User: Which surface does this minibinder cover on its target, an IstB-like ATP-binding domain protein from Lachnospiraceae?

Target: MKNDTLKKLRAMKLPAFAQVYQQQIDNEPDYQSLPFHERLMLMVDAESDSRHNNNIKRLVKNAGFSDSSAFLGNID

Starting binder: SVKEETISKLESLLEKEDIDPATLKKDIISVMEKAVKDYKKLPPSETTNNDIMFLQFMIDILKNHPDLSSKKDLHYIISFVILVMLDN

A model of the two together, with the target as the first chain:
């Protein structure tokens, strides 16, 4: 049942959400005092941060790809 | 498109200043349920299927968790749904 939820989250392309869900299940005593809305927001935060970080990495890679190509081919 | 219309409707809900949270939650669910219905009328695709699965997941969360009831929390959920739909 818990593994079913993780499979669904990953199929929905929510891997960081799934990772935090897994951490909350594995460490249930640490999270028992948090209401659901707070536990959900930890998962939402992780997925949102992951997507923003991936966008930053992609923009840096694309800029670096252009600069690296010019750097490798044309740098004095 | 179903995606663009859905995002526009969700953005409009963010702009409502005088809406009570219970009505806001109901309206968020209604927008997402309509989107799922509209997506199911389209030919299947990876993008359409991903949006259906994700929207149904968020609908179930909103319906099954009455503690998701503050305007602040509902706005954060709307923003998250928009983010995921834009990335798909």

Advisor: Mostly helices, with a hydrophobic patch formed by target L9, M12, L14, F17, F36, L40, M41 and V44, bordered by polar D45, E47, S48 and R51. The binder covers it with helices 3 and 4 and their connecting loop. Every structure and binding outcome here is computed, not measured.

User: What happens to binding in the F57L/L68A/L83V mutant?

Advisor: It is predicted to fall sharply. In the parent sequence, F57 rests on target L9, M12 and F17, L68 on target F36, H37 and L40, and L83 on target S48, R51 and H52. Shrinking all three probably removes too much packing, but the mutant cannot be placed reliably.

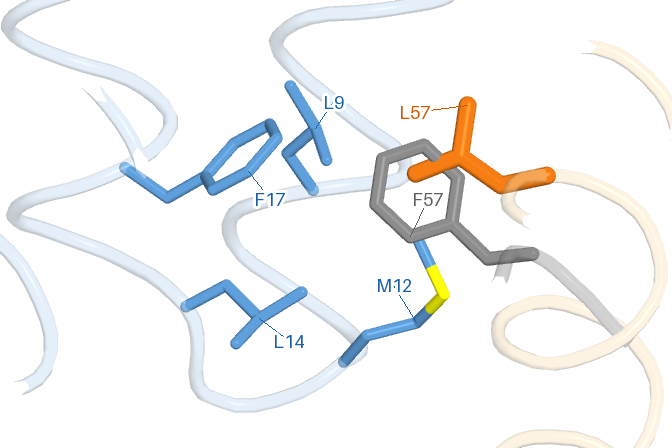
Binder mutation F57L near target L9, M12 and F17, with the old side chain gray, the new one orange and target residues blue. Dashes in these pictures mark polar contacts in a single prediction; some don't hold up in repeat predictions, and the text doesn't count them.

User: Is N50R an improvement or a regression?

Advisor: A predicted improvement, making it the new parent sequence. In helix 3, asparagine only grazes target A11 and K13, whereas arginine lies against target M12 and K13. Its longer chain may add enough packing to outweigh the lysine's like charge.

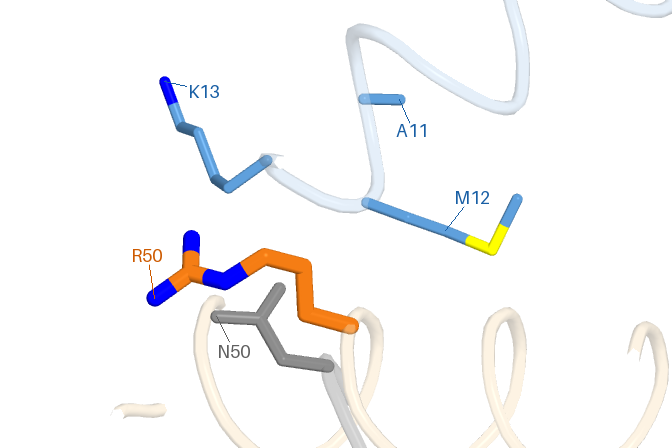
N50R beside target A11, M12 and K13.

User: Does M53Q/Y76F/F80W favour or disfavour binding?

Advisor: It disfavours binding in the prediction. Q53 keeps target M12 but loses A11, and F76 lacks the hydroxyl that hydrogen-bonds to target D45. W80 additionally reaches target L14, while binder D73 and I77 leave target M41. No single mutation can be blamed.

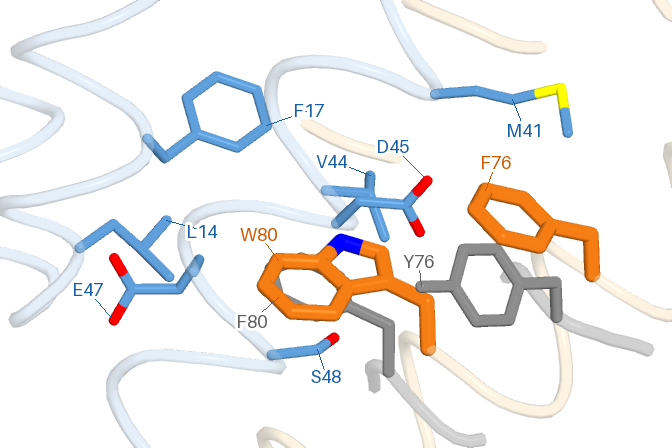
F80W and Y76F near target F17, M41, V44 and D45.

User: Rate F54Q for affinity.

Advisor: Negative, the prediction suggests. The helix 3 phenylalanine covers target M12 and L14. Glutamine hydrogen-bonds to the M12 backbone but gives up L14, apparently a poor trade on this hydrophobic patch.

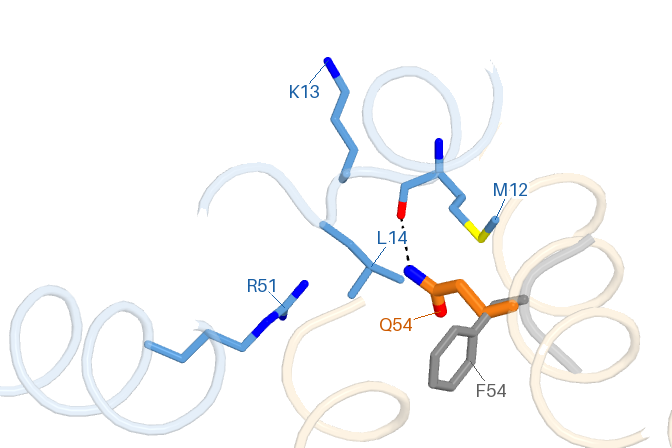
F54Q beside target M12 and L14.

User: Is Y76R a weaker or stronger partner?

Advisor: Much stronger as modelled, and it becomes the parent sequence. The helix 4 tyrosine touches target M41 and V44 and hydrogen-bonds to D45. Arginine keeps target M41 and forms a salt bridge with D45, a charge pairing that likely explains the gain.

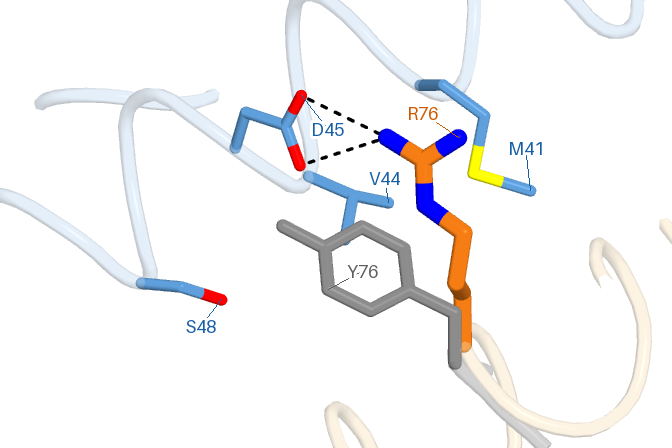
Y76R near target M41, V44 and D45.

User: What does L83Q do to the strength of the complex?

Advisor: Nothing notable is predicted, so it is set aside. Both side chains lie against target S48 and R51, and glutamine adds hydrogen bonds to the serine's side chain and backbone. These may only repay the cost of taking an amide out of water.

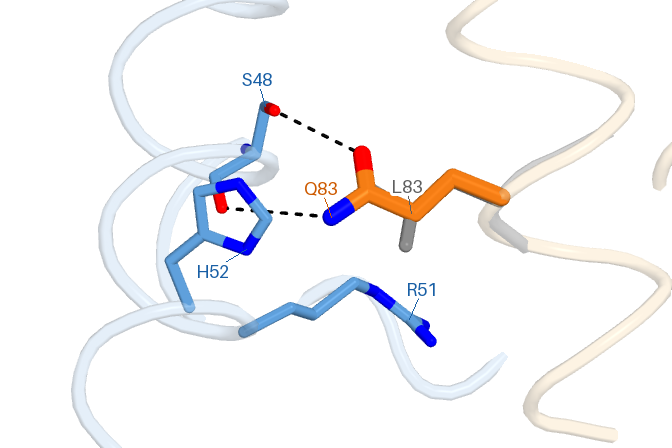
L83Q beside target S48, R51 and H52.

User: What happens to binding with R76F?

Advisor: It is expected to drop steeply. Phenylalanine still touches target M41 but cannot form the D45 salt bridge, supporting the value of positive charge here. Binder D67 also loses its hydrogen bond to the target F36 backbone.

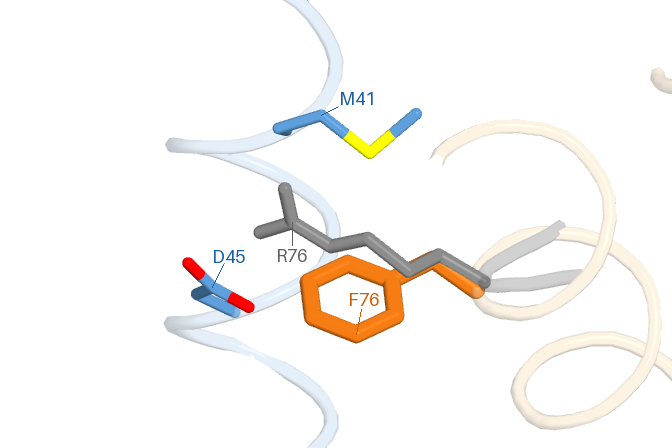
R76F near target M41 and D45.

User: Does F80L improve on the parent sequence or regress?

Advisor: Neither; it is modelled on par and is not kept. Leucine in helix 4 retains target V44 and E47 but loses F17, while neighbouring contacts shift. The ring seems dispensable here.

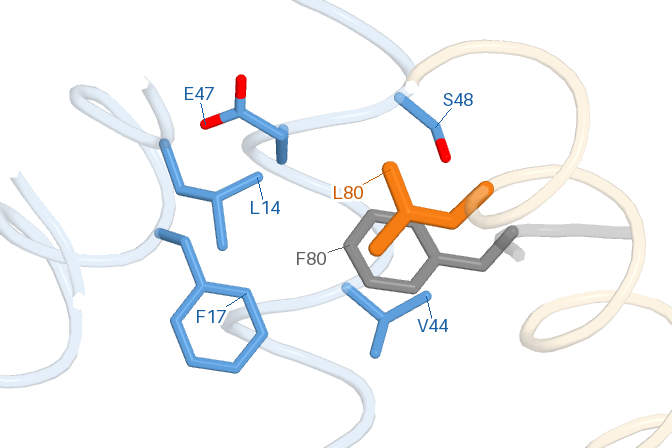
F80L near target F17, V44 and E47.

User: Comment on whether F57E favours binding.

Advisor: It is predicted to disfavour it. Glutamate gains a salt bridge to target K8 and keeps M12, but abandons L9 and F17. A charge probably cannot replace the ring's fit among these nonpolar side chains.

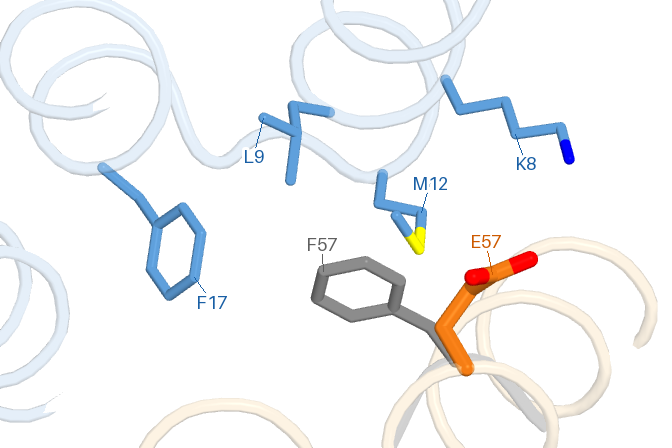
F57E among target K8, L9, M12 and F17.

User: Is D51T/D73V/L83Q positive, negative or null for affinity?

Advisor: Positive in the prediction, and all three enter the parent sequence. Binder position 51 has no lasting target contact either way, and V73 only brushes target H37 and M41, where aspartate leaned on M41. Q83 again hydrogen-bonds to target S48, as binder R76 now does. Since L83Q alone was neutral, removing the aspartates may matter, but their roles are not separated.

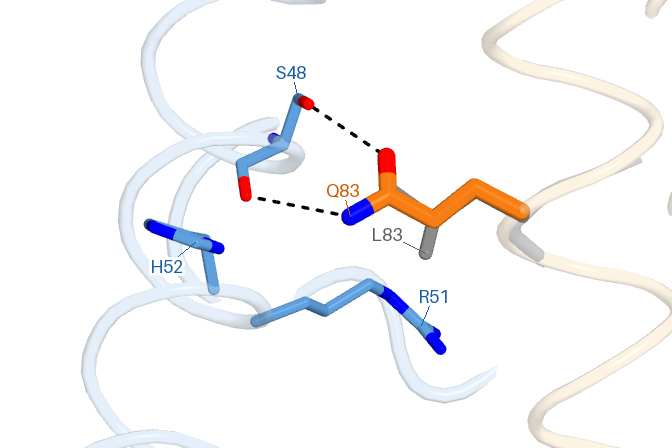
L83Q, one mutation of this set, beside target S48, R51 and H52.

User: Does T23V make a weaker or stronger partner?

Advisor: Neither, by prediction, and it is not adopted. This helix 2 position stays clear of the target with either side chain.

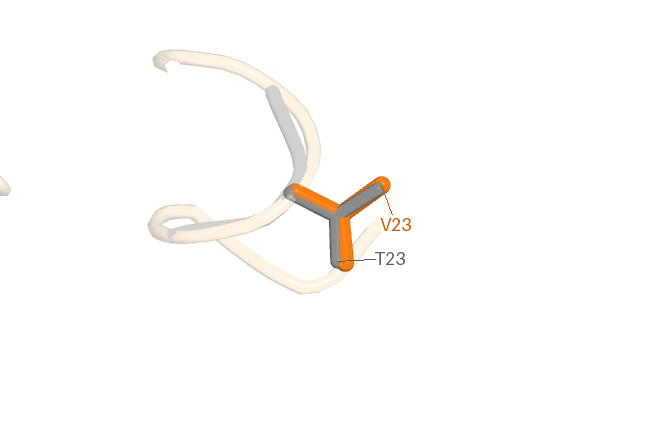
T23V, with no target residue close enough to draw.

User: What does S8A/S12A/N49D do to the complex?

Advisor: Its computed strength barely moves, so the parent sequence stands. Binder positions 8 and 12 in helix 1 and 49 in helix 3 hold no contact with the target, before or after.

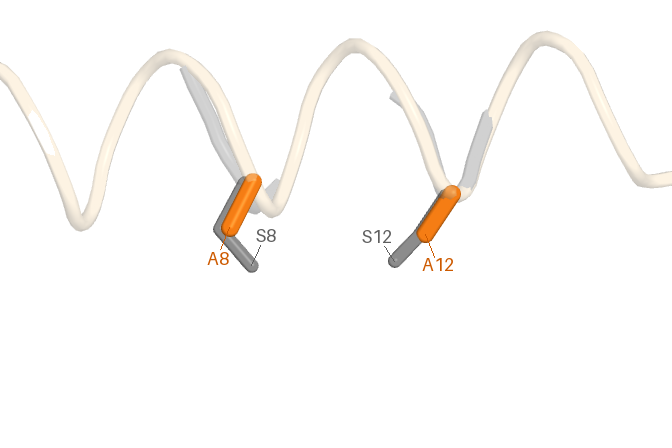
S8A and S12A, with no target residue nearby.

User: What happens to binding in L14A/S69N/L86R?

Advisor: It is expected to stay put, and the mutant is passed over. These binder positions, in helix 1, the loop and helix 4, engage the target with neither old nor new side chains.

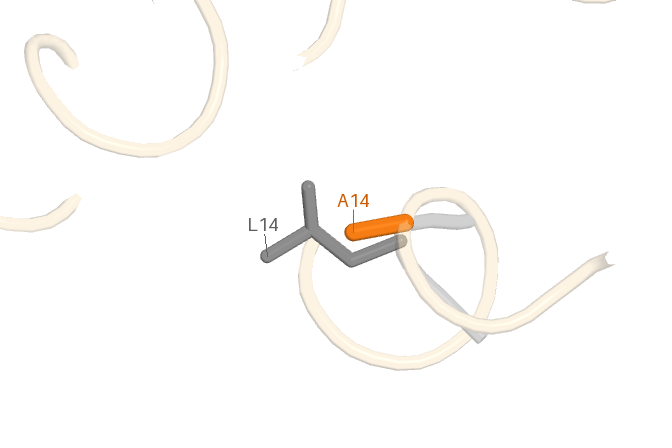
Binder L14A, with no target residue in drawing range.

User: Is F57G/H65K/F80I an improvement or a regression?

Advisor: A large predicted regression, with no trustworthy placement. The parent sequence has F57 on target L9, M12 and F17, H65 on target F36, and F80 on target F17, V44 and E47. Glycine removes a side chain and can loosen a helix, though the other mutations may contribute.

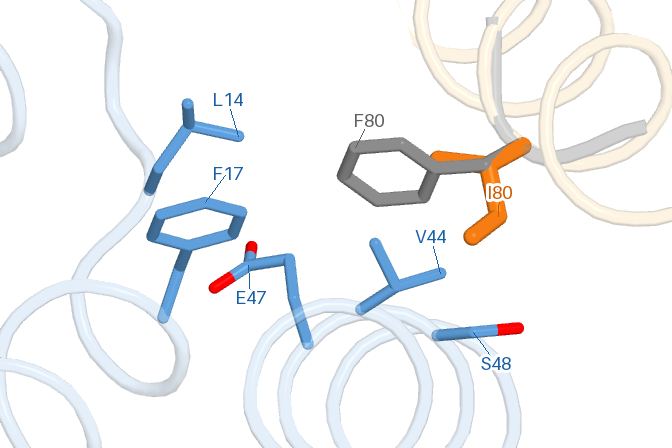
F80I, laid onto the parent's pose, near target F17, V44 and E47.

User: Does M85V favour or disfavour binding?

Advisor: It is predicted to do neither and is left out. Although in helix 4, neither methionine nor valine here steadily touches the target.

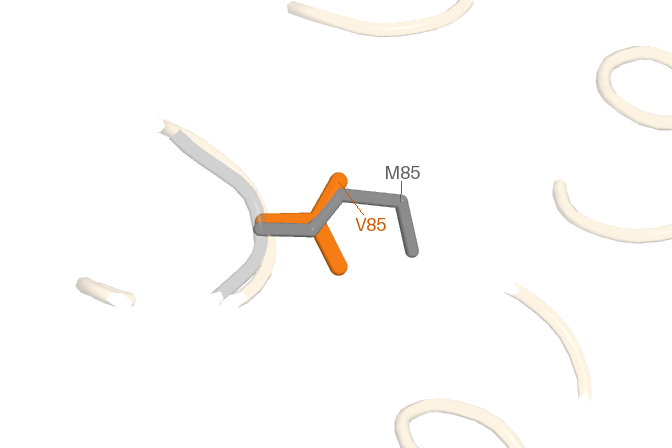
M85V, with no target residue close by.

User: How does V84E rate for affinity?

Advisor: Strongly negative, as computed. The helix 4 valine sits against target R51. Glutamate forms a salt bridge with it but also approaches target E47, and binder Q83 loses its hold on target R51 and the S48 backbone. Repulsion and disturbed neighbours plausibly outweigh the bridge.

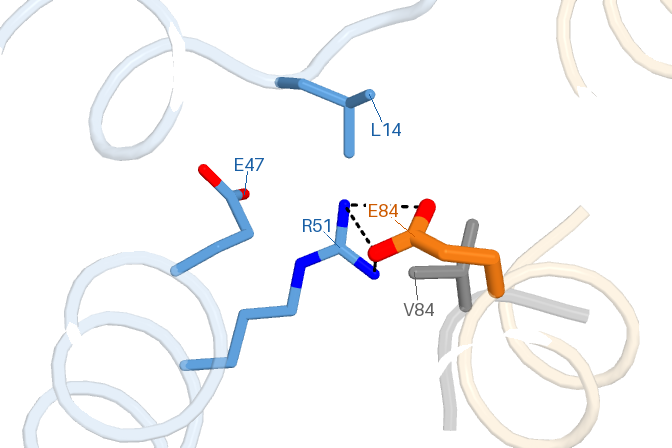
V84E near target L14, E47 and R51.

User: Is H65L a weaker or stronger partner?

Advisor: Weaker, the model suggests. Leucine touches target F36 as histidine does, but binder I61 loses that contact, and binder D67 loses its hydrogen bonds to the target F36 and H37 backbone. Histidine may help position the loop.

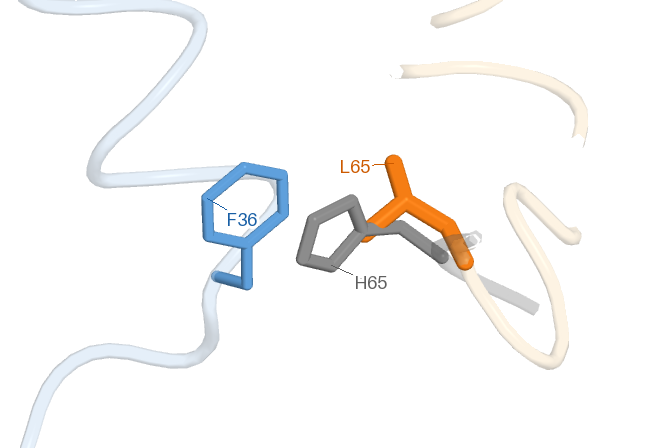
H65L beside target F36.

User: What does R50W/F57V/D87E do to the strength of the complex?

Advisor: It is predicted to weaken it greatly. The mutations alter R50's packing against target M12 and K13, F57's against target L9, M12 and F17, and D87's salt bridge to target R51. Without a dependable arrangement for the mutant, the cause stays unresolved.

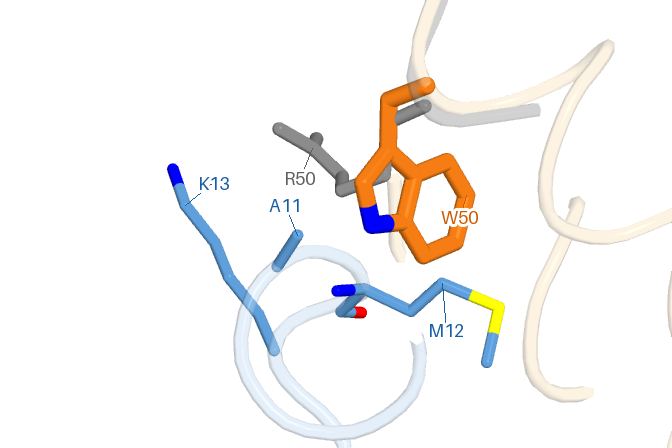
R50W near target A11, M12 and K13.

User: What happens to binding with A35G?

Advisor: It is expected to hold level, leaving the parent sequence unchanged. This helix 2 position has no sustained target contact as alanine or glycine.

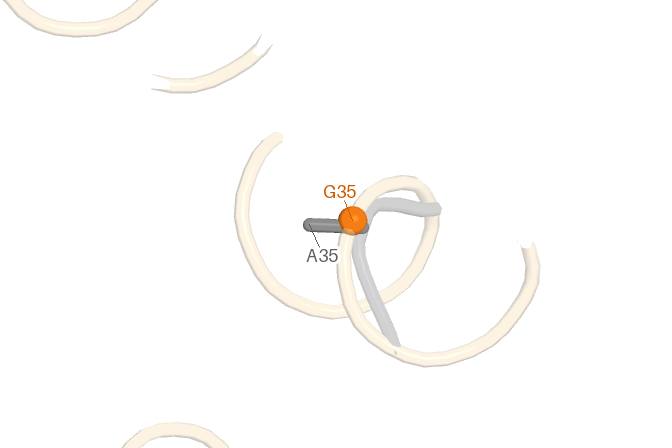
A35G, with no target residue near enough to show.

User: Which design comes out best overall?

Advisor: The one carrying N50R/D51T/D73V/Y76R/L83Q, predicted to bind far better than the start, with a confidently modelled interface.

Final binder: SVKEETISKLESLLEKEDIDPATLKKDIISVMEKAVKDYKKLPPSETTNRTIMFLQFMIDILKNHPDLSSKKVLHRIISFVIQVMLDN

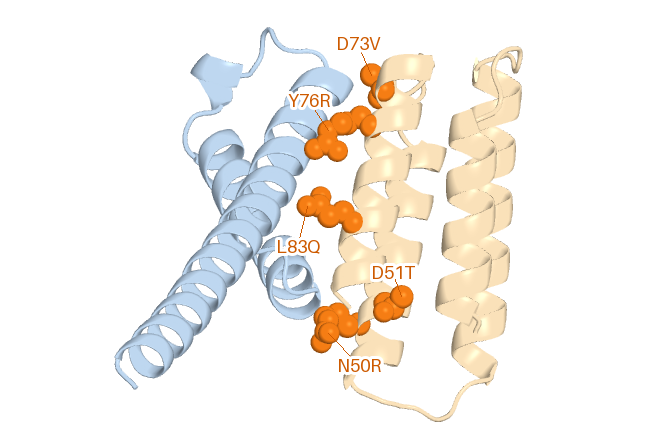
The final complex, target pale blue and binder pale orange, with side chains that differ from the start as orange spheres.

User: What does this target want from a binder?

Advisor: The predictions favour hydrophobic packing edged by well-placed polar groups. Binder F54 and F57 cover the target's M12 region, while binder I61, L68 and I77 cover target F36, L40 and M41. Binder position 80 accepts phenylalanine or leucine against target V44.

Around that core, they favour arginine at binder 76 to pair with target D45, arginine at 50 along target M12 and K13, and histidine at 65 beside the hydrogen-bonding D67. Binder 83 takes leucine or glutamine, and binder D87 pairs with target R51 in the best design.

They argue against glutamine at binder 54, glutamate at 57 or 84, phenylalanine at 76 and leucine at 65. Every mutant that replaces F57 fares worse, though only F57E isolates it. A new salt bridge seems not to pay when it costs hydrophobic packing or brings like charges together, and mutations confined to positions off the interface change little.